User: The target is the sulfurtransferase TusC from an Oceanospirillaceae bacterium: MSTLIVLRSTPYGNTNAKDALDVVLTLAAFEQQPALLYQGLGVQQLLLDASMQSPFKHVGKILGALPMYDVEQVYVDLASMEEYGILPQQLASLPVACHLLTSHQVSDLMHSHQHVMVF

The starting binder is a nanobody: QVQLQESGGGLVQPGGSLRLSCAASGFTFSLYAMGWFRQAPGKEREFVAASMSVVGTTNYADSVKGRFTISTDNAKNTVYLQMNSLNSGDTAVYYCAAGNIVSPDGSRPSYYNYWGQGTQVTVSS

Modelled complex:
């Protein structure tokens, strides 16, 4: 079973980023390592820092824990980064490797997974 | 599309030096991480060195730190591996790799989408 978790929501004014990562950790606990795709406004979630405001600290901490649970397939839609003015250098401090995908690669990624959950 | 071509391998005596080159084409260089990996017969491919050009950092395997230096020439779209103080444990096929990634250390083969064909380095007394 292959699951792709798509993060499309702004990190502000909702709990969708945390909810998505809670699902990721739950799936990993059952040895179903999901892939993550940051797309649309969801790419803003990658700019969250552990030193930022308290509501966002848990998101950054969970992201840093993903490799310990063998969750290493973290993808970012390059077109979304360009749309929202996010430079690859701004992702340099993240504790995970981020694979930057073209729109064609994003389409291939989505089609290669049995289950796609969008947050 | 990204294409990678290694050169500079060969036979060298222990304590000697070699400089490997990897010419890259088909990409915007500033968006790519470049790495060197090696594989001895019957062993798994192992990390040697990486240059994360997006963040301006380099990383090395402990076994080569202080002896090997990765560098780049953006004008030539070329990455180099200067290998000094070579010993028999350095004998392997050396692979150049490139990936459109942002990574803390560049050390995993899964981070790289494109691979060269490899160049043989043999350290023999």
């Amino acid at each position: 079973m292959s699951t792709l978790i798509v993060l499309r929501s702004t990190p502000y004014g909702n709990t969708n980023a945390k909810d998505a990562l809670d699902v990721v950790l739950t799936l990993a606990a059952f040895e179903q390592q999901p892939a993550l795709l940051y797309q649309g406004l969801g790419v803003q979630q990658l700019l969250l820092d552990a030193s930022m405001q308290s509501p966002f600290k848990h998101v950054g901490k969970i992201l840093g824990a993903l490799p310990m649970y063998d969750v290493e397939q973290v993808y970012v839609d390059l077109a979304s980064m360009e749309e929202y003015g996010i430079l690859p250098q701004q992702l340099a401090s993240l504790p995970v490797a981020c694979h930057l995908l073209t729109s064609h690669q994003v389409s291939d990624l989505m089609h290669s997974h049995q289950h796609v959950m969008v947050f | 599309q990204v294409q990678l071509q290694e050169s500079g391998g060969g036979l060298v005596q222990p304590g000697g030096s070699l400089r490997l080159s990897c010419a890259a084409s088909g990409f915007t260089f500033s968006l790519y991480a470049m790495g060197w990996f090696r594989q001895a017969p019957g062993k798994e491919r192992e990390f040697v060195a990486a240059s994360m050009s997006v963040v301006g950092t380099t990383n090395y395997a402990d076994s080569v730190k202080g002896r090997f230096t990765i560098s780049t020439d953006n004008a030539k779209n070329t990455v180099y591996l200067q290998m000094n103080s070579l010993n028999s444990g350095d004998t392997a096929v050396y692979y150049c790799a490139a990936g459109n990634i942002v990574s803390p250390d560049g050390s995993r083969p899964s981070y790289y989408n494109y691979w060269g064909q490899g160049t043989q380095v043999t350290v023999s007394s």

Where do they meet?

Reply: With each chain numbered sequentially, the binder's CDR3 lies along a target strand, its Asn100 and Val102 making backbone hydrogen bonds with target Leu100 and Cys98. CDR2 rests on target Pro88, Gln89 and Ala92. All structures and binding changes here are computed predictions, not measurements.

User: Would valine in place of Ser107 tighten or loosen the grip on the target?

Reply: Neither, the prediction suggests. This CDR3 position has no lasting target contact with either side chain, and the starting design remains the current lead.

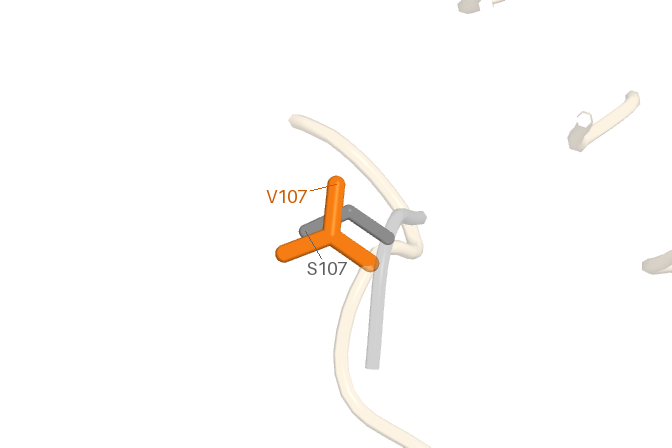
Valine in place of Ser107, with no target residue near enough to draw; close-ups show old side chains gray, new ones orange and target residues blue. Here and below, any dashes link polar atoms that lie close in one sampled model; the text follows the consensus of the predictions, so the two can differ.

User: What verdict would you give glutamate in place of Arg108 with arginine in place of Tyr111?

Reply: Unfavourable; predicted binding goes down. Binder Arg108 forms a salt bridge with target Glu72, and Tyr111 lies against target Ala97. The variant cannot be placed reliably. Glutamate may repel Glu72, but either edit could be responsible.

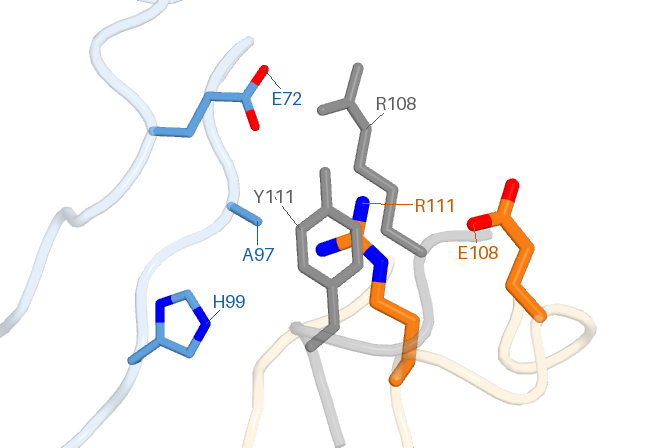
Glutamate in place of Arg108 and arginine in place of Tyr111, with target Glu72, Ala97 and His99.

User: Does tryptophan in place of Val102 impair binding?

Reply: Yes, modelled binding is impaired. Valine nestles against target Pro88, Leu91 and Ala92, whereas tryptophan leaves the binder's placement uncertain. Its double ring is probably too bulky for this hydrophobic patch.

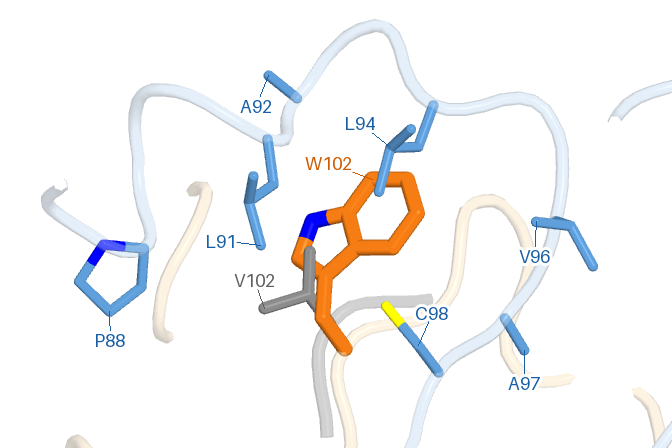
Tryptophan in place of Val102, with target Pro88, Leu91, Ala92 and Cys98.

User: Is lysine in place of Leu31, with glycine in place of Ser110, an improvement or a regression?

Reply: Neither; it is predicted to perform on par. The binder sits differently, though. In CDR1, position 31 goes from grazing target Pro88 to grazing Pro67 and Ala97, while CDR3 position 110 shifts its faint contact from target His99 to Gln89. Neither edit is kept.

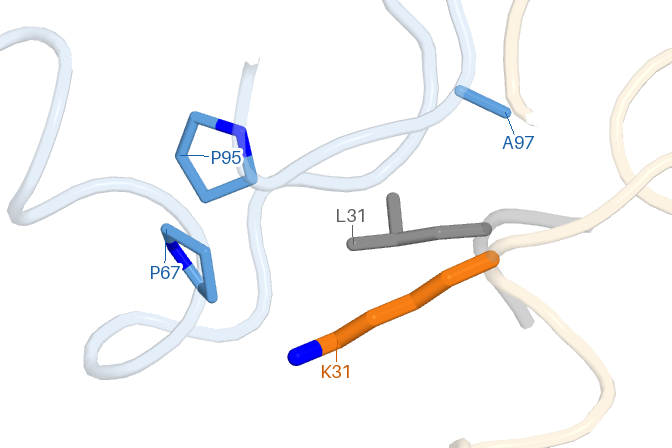
Lysine in place of Leu31, with the old binder laid onto the new pose beside target Pro67, Pro95 and Ala97.

User: How does proline in place of Ser103 alter recognition of the target?

Reply: Predicted recognition is about unchanged. This CDR3 position eases away from target Ala97, while binder Tyr32 and Val102 gain contact with target Leu100, and Ile101 with target Cys98. These shifts may cancel out, and serine stays.

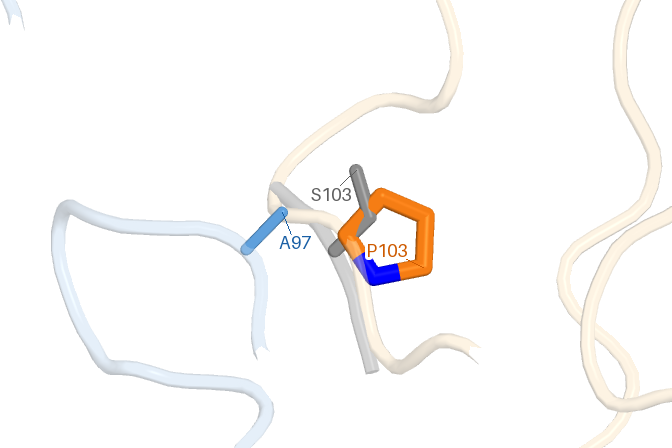
Proline in place of Ser103, with target Ala97.

User: Is complex formation favoured or disfavoured by threonines in place of Ile101 and Asn113?

Reply: Favoured, by prediction, and both CDR3 edits enter the current lead. Isoleucine leans on target His99, while the smaller, polar threonine leans on Ala97. Binder Tyr32 gains contact with target Pro88 and Leu100, and Ser110 gains a hydrogen bond to target Glu72. Position 113 has no stable contact either way, but this step cannot separate the two edits.

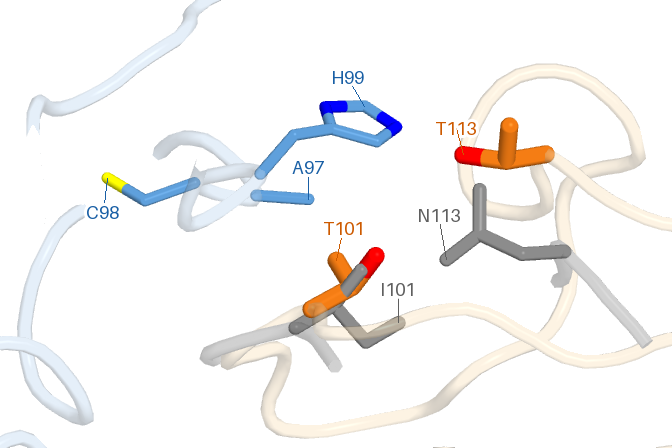
Threonines in place of Ile101 and Asn113, with target Ala97, Cys98 and His99.

User: Would tyrosine in place of Val55 tighten or loosen the grip?

Reply: Loosen it, in the prediction. This CDR2 valine only brushes target Ala92, whereas tyrosine presses against it and hydrogen-bonds to its backbone. However, binder Val102 loses its own contact with Ala92, so tyrosine may displace a more useful interaction.

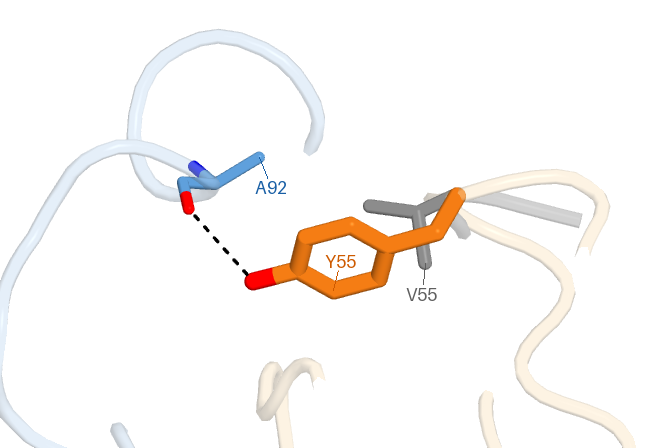
Tyrosine in place of Val55, with target Ala92.

User: What is the verdict on glycine in place of Ser110 alone?

Reply: Neutral; computed binding is flat, and serine stays. Serine hydrogen-bonds to target Glu72 and, through its backbone, to His99. Glycine reaches both through its backbone, while binder Arg108 gains contacts with target Pro67 and a salt bridge with Asp70, perhaps offsetting the lost hydroxyl.

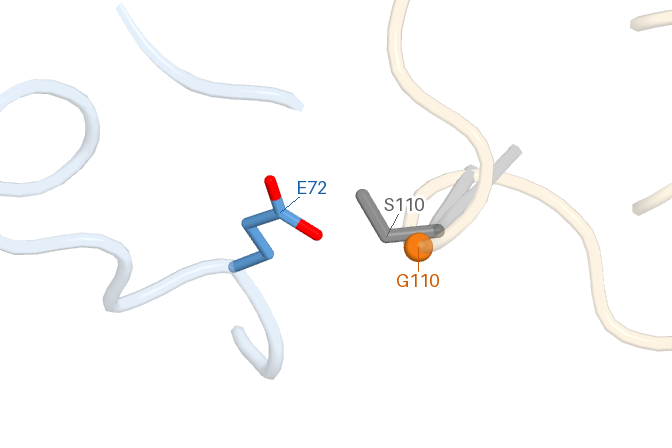
Glycine in place of Ser110, with target Glu72.

User: Does leucine in place of Val102, with phenylalanine in place of Tyr112, impair binding?

Reply: Yes, predicted binding is severely impaired. In the current lead, Val102 fits against target Pro88, Leu91, Ala92 and Leu100, while Tyr112 has no persistent contact. The variant has no dependable placement. Longer leucine may crowd the patch, although losing the tyrosine hydroxyl could also matter.

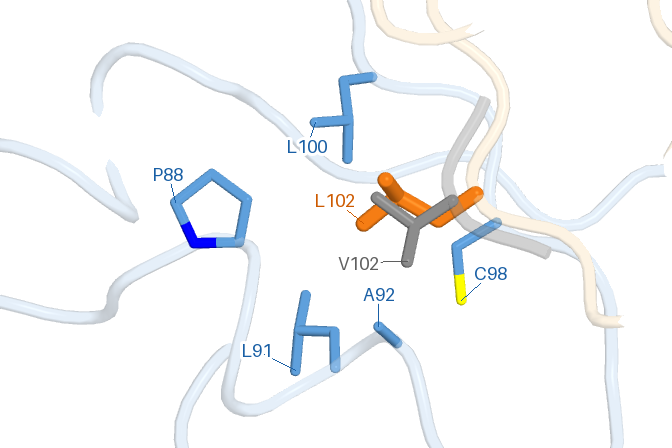
Leucine in place of Val102, with target Pro88, Leu91, Ala92, Cys98 and Leu100.

User: Is isoleucine in place of Val54 an improvement or a regression?

Reply: A predicted regression. This CDR2 valine touches target Pro88 and Gln89, but isoleucine keeps only Gln89. Even one extra carbon seems to spoil the fit against the helix.

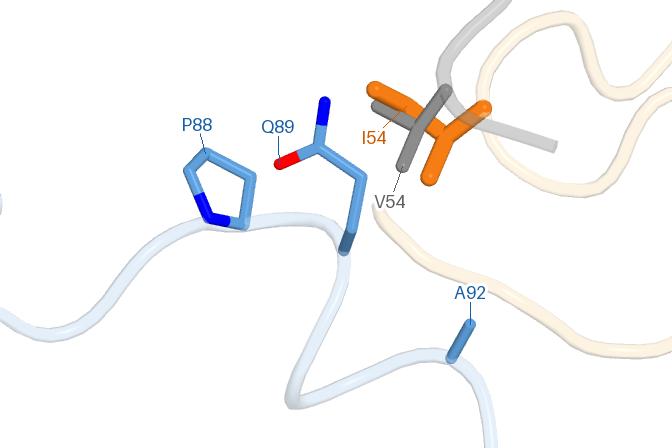
Isoleucine in place of Val54, with target Pro88, Gln89 and Ala92.

User: How does lysine in place of Tyr114 alter recognition?

Reply: Modelled recognition worsens. The tyrosine, at the end of CDR3, skims target Gln105. With a flexible, charged lysine replacing the ring, no clear binding arrangement emerges.

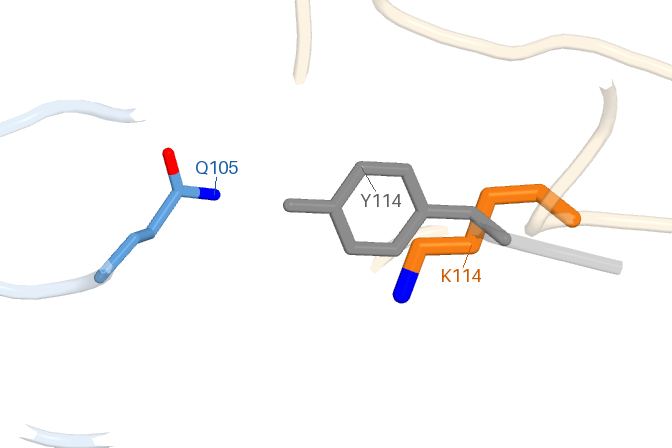
Lysine in place of Tyr114, with target Gln105.

User: Is complex formation favoured or disfavoured by threonine in place of Tyr114?

Reply: Disfavoured, as computed. The light touch on target Gln105 disappears. Threonine is uncharged and has a hydroxyl, which suggests that tyrosine's reach or ring matters.

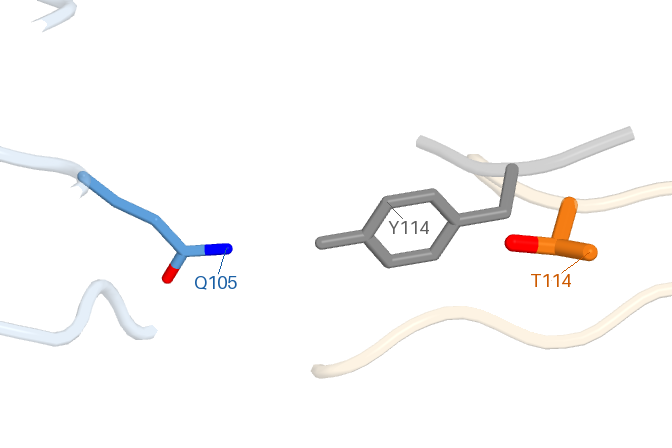
Threonine in place of Tyr114, with target Gln105.

User: Would arginine in place of Tyr114 tighten or loosen the grip?

Reply: It is expected to loosen it. Tyrosine lies near target Gln105, but the arginine variant cannot be positioned with confidence. Length alone seems insufficient; the aromatic ring, missing from all three replacements, may support the loop.

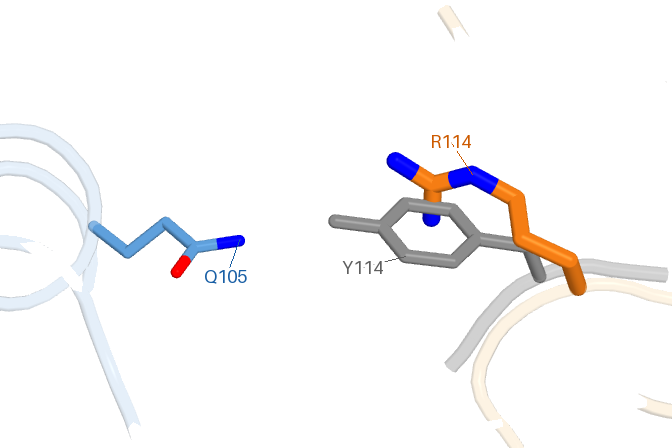
Arginine in place of Tyr114, with target Gln105.

User: What verdict would you give histidine in place of Tyr112?

Reply: Unfavourable; predicted binding drops. Neither residue consistently touches the target from this CDR3 position, so the contacts do not explain the loss.

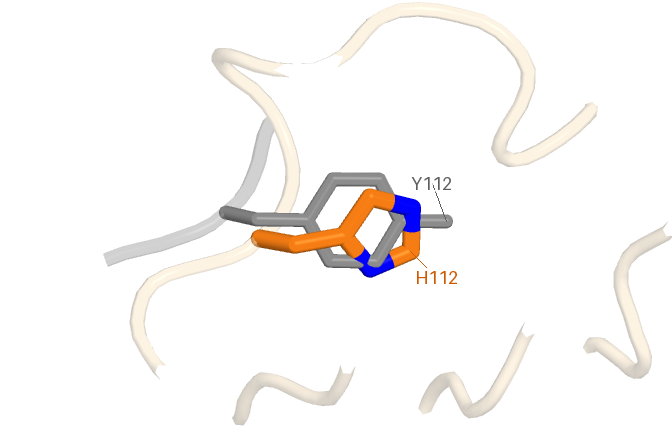
Histidine in place of Tyr112, with no target residue near enough to draw.

User: Does aspartate in place of Tyr111 impair binding?

Reply: No, it greatly improves predicted binding and joins the current lead. Tyrosine rests on target Ala97, whereas aspartate only grazes Ala97 and His99, and binder Pro104 now settles onto Ala97. A shorter side chain may let CDR3 seat better, though the negative charge could contribute too.

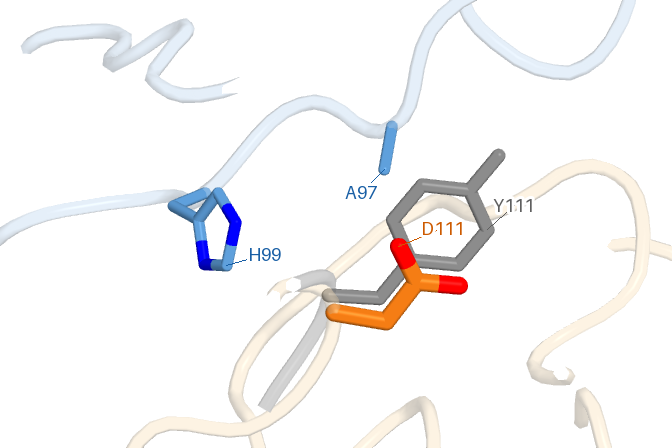
Aspartate in place of Tyr111, with target Ala97 and His99.

User: Is leucine in place of Ala33 an improvement or a regression?

Reply: A predicted improvement, and it is carried forward. This CDR1 position has no regular target contact before or after, and binder Thr101 loses a hydrogen bond to target His99. The contacts leave the gain unexplained.

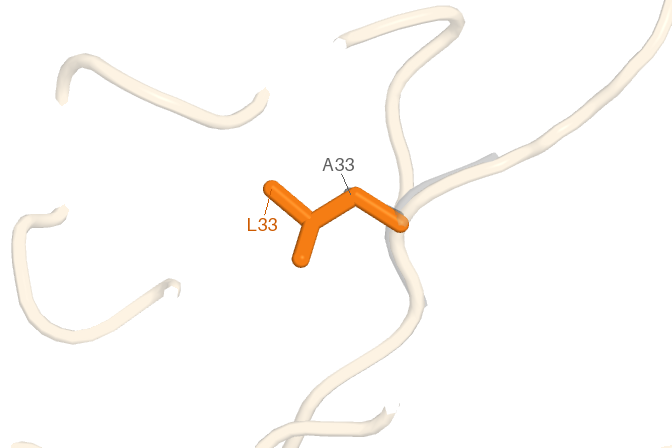
Leucine in place of Ala33, with no target residue near enough to draw.

User: How do proline in place of Arg108 and histidine in place of Ser110 alter recognition?

Reply: Predicted recognition worsens sharply. In the current lead, Arg108 touches target Pro67 and forms a salt bridge with Glu72, while Ser110 hydrogen-bonds to target Glu72 and His99. The variant's placement is unreliable. Proline removes a charge and restricts the backbone, and histidine adds bulk, so either could disrupt this polar network.

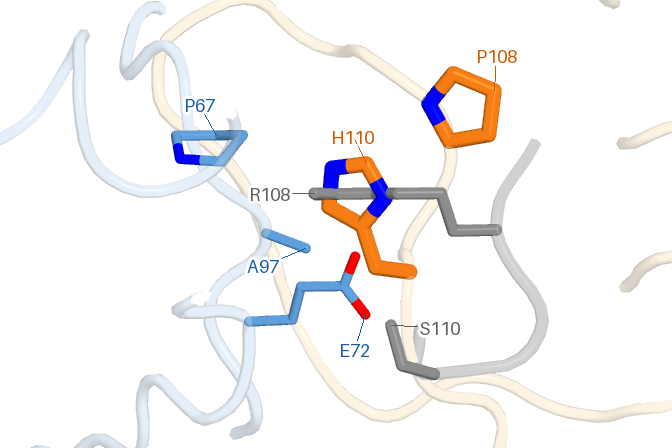
Proline in place of Arg108 and histidine in place of Ser110, laid onto the earlier pose beside target Pro67, Glu72 and Ala97.

User: Which design is best overall?

Reply: The one carrying Leu33, Thr101, Asp111 and Thr113, which has a confidently modelled interface and is predicted to bind far better than the start: QVQLQESGGGLVQPGGSLRLSCAASGFTFSLYLMGWFRQAPGKEREFVAASMSVVGTTNYADSVKGRFTISTDNAKNTVYLQMNSLNSGDTAVYYCAAGNTVSPDGSRPSDYTYWGQGTQVTVSS

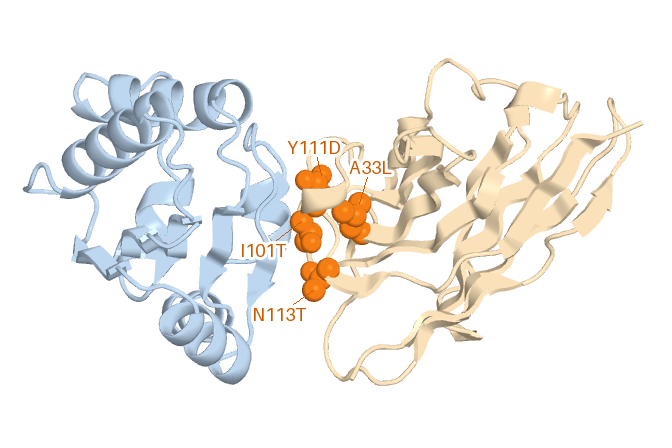
The whole final complex, with the target pale blue, the binder pale orange and side chains that differ from the start as orange spheres.

User: What does this target want from a binder?

Reply: The predictions favour a CDR3 whose backbone, at Asn100 and Val102, pairs with target Leu100 and Cys98. Compact valines at binder positions 102 and 54 suit the surface around target Pro88, with the ring of binder Tyr32 alongside. Target Glu72 is matched by positive Arg108 and a hydrogen bond donor at position 110, where glycine's backbone also serves.

Around target Ala97, they favour the binder's modestly sized Thr101, Pro104 and especially Asp111, though Thr101 is only tested together with Thr113. They also prefer binder Tyr114, which ends up hydrogen-bonded to target Gln105, and Leu33 and Tyr112, whose roles the contacts do not reveal.

They argue against extra bulk at binder positions 54, 55 and 102, against replacing Tyr112 or Tyr114, and, on the evidence of paired edits, against giving up Arg108.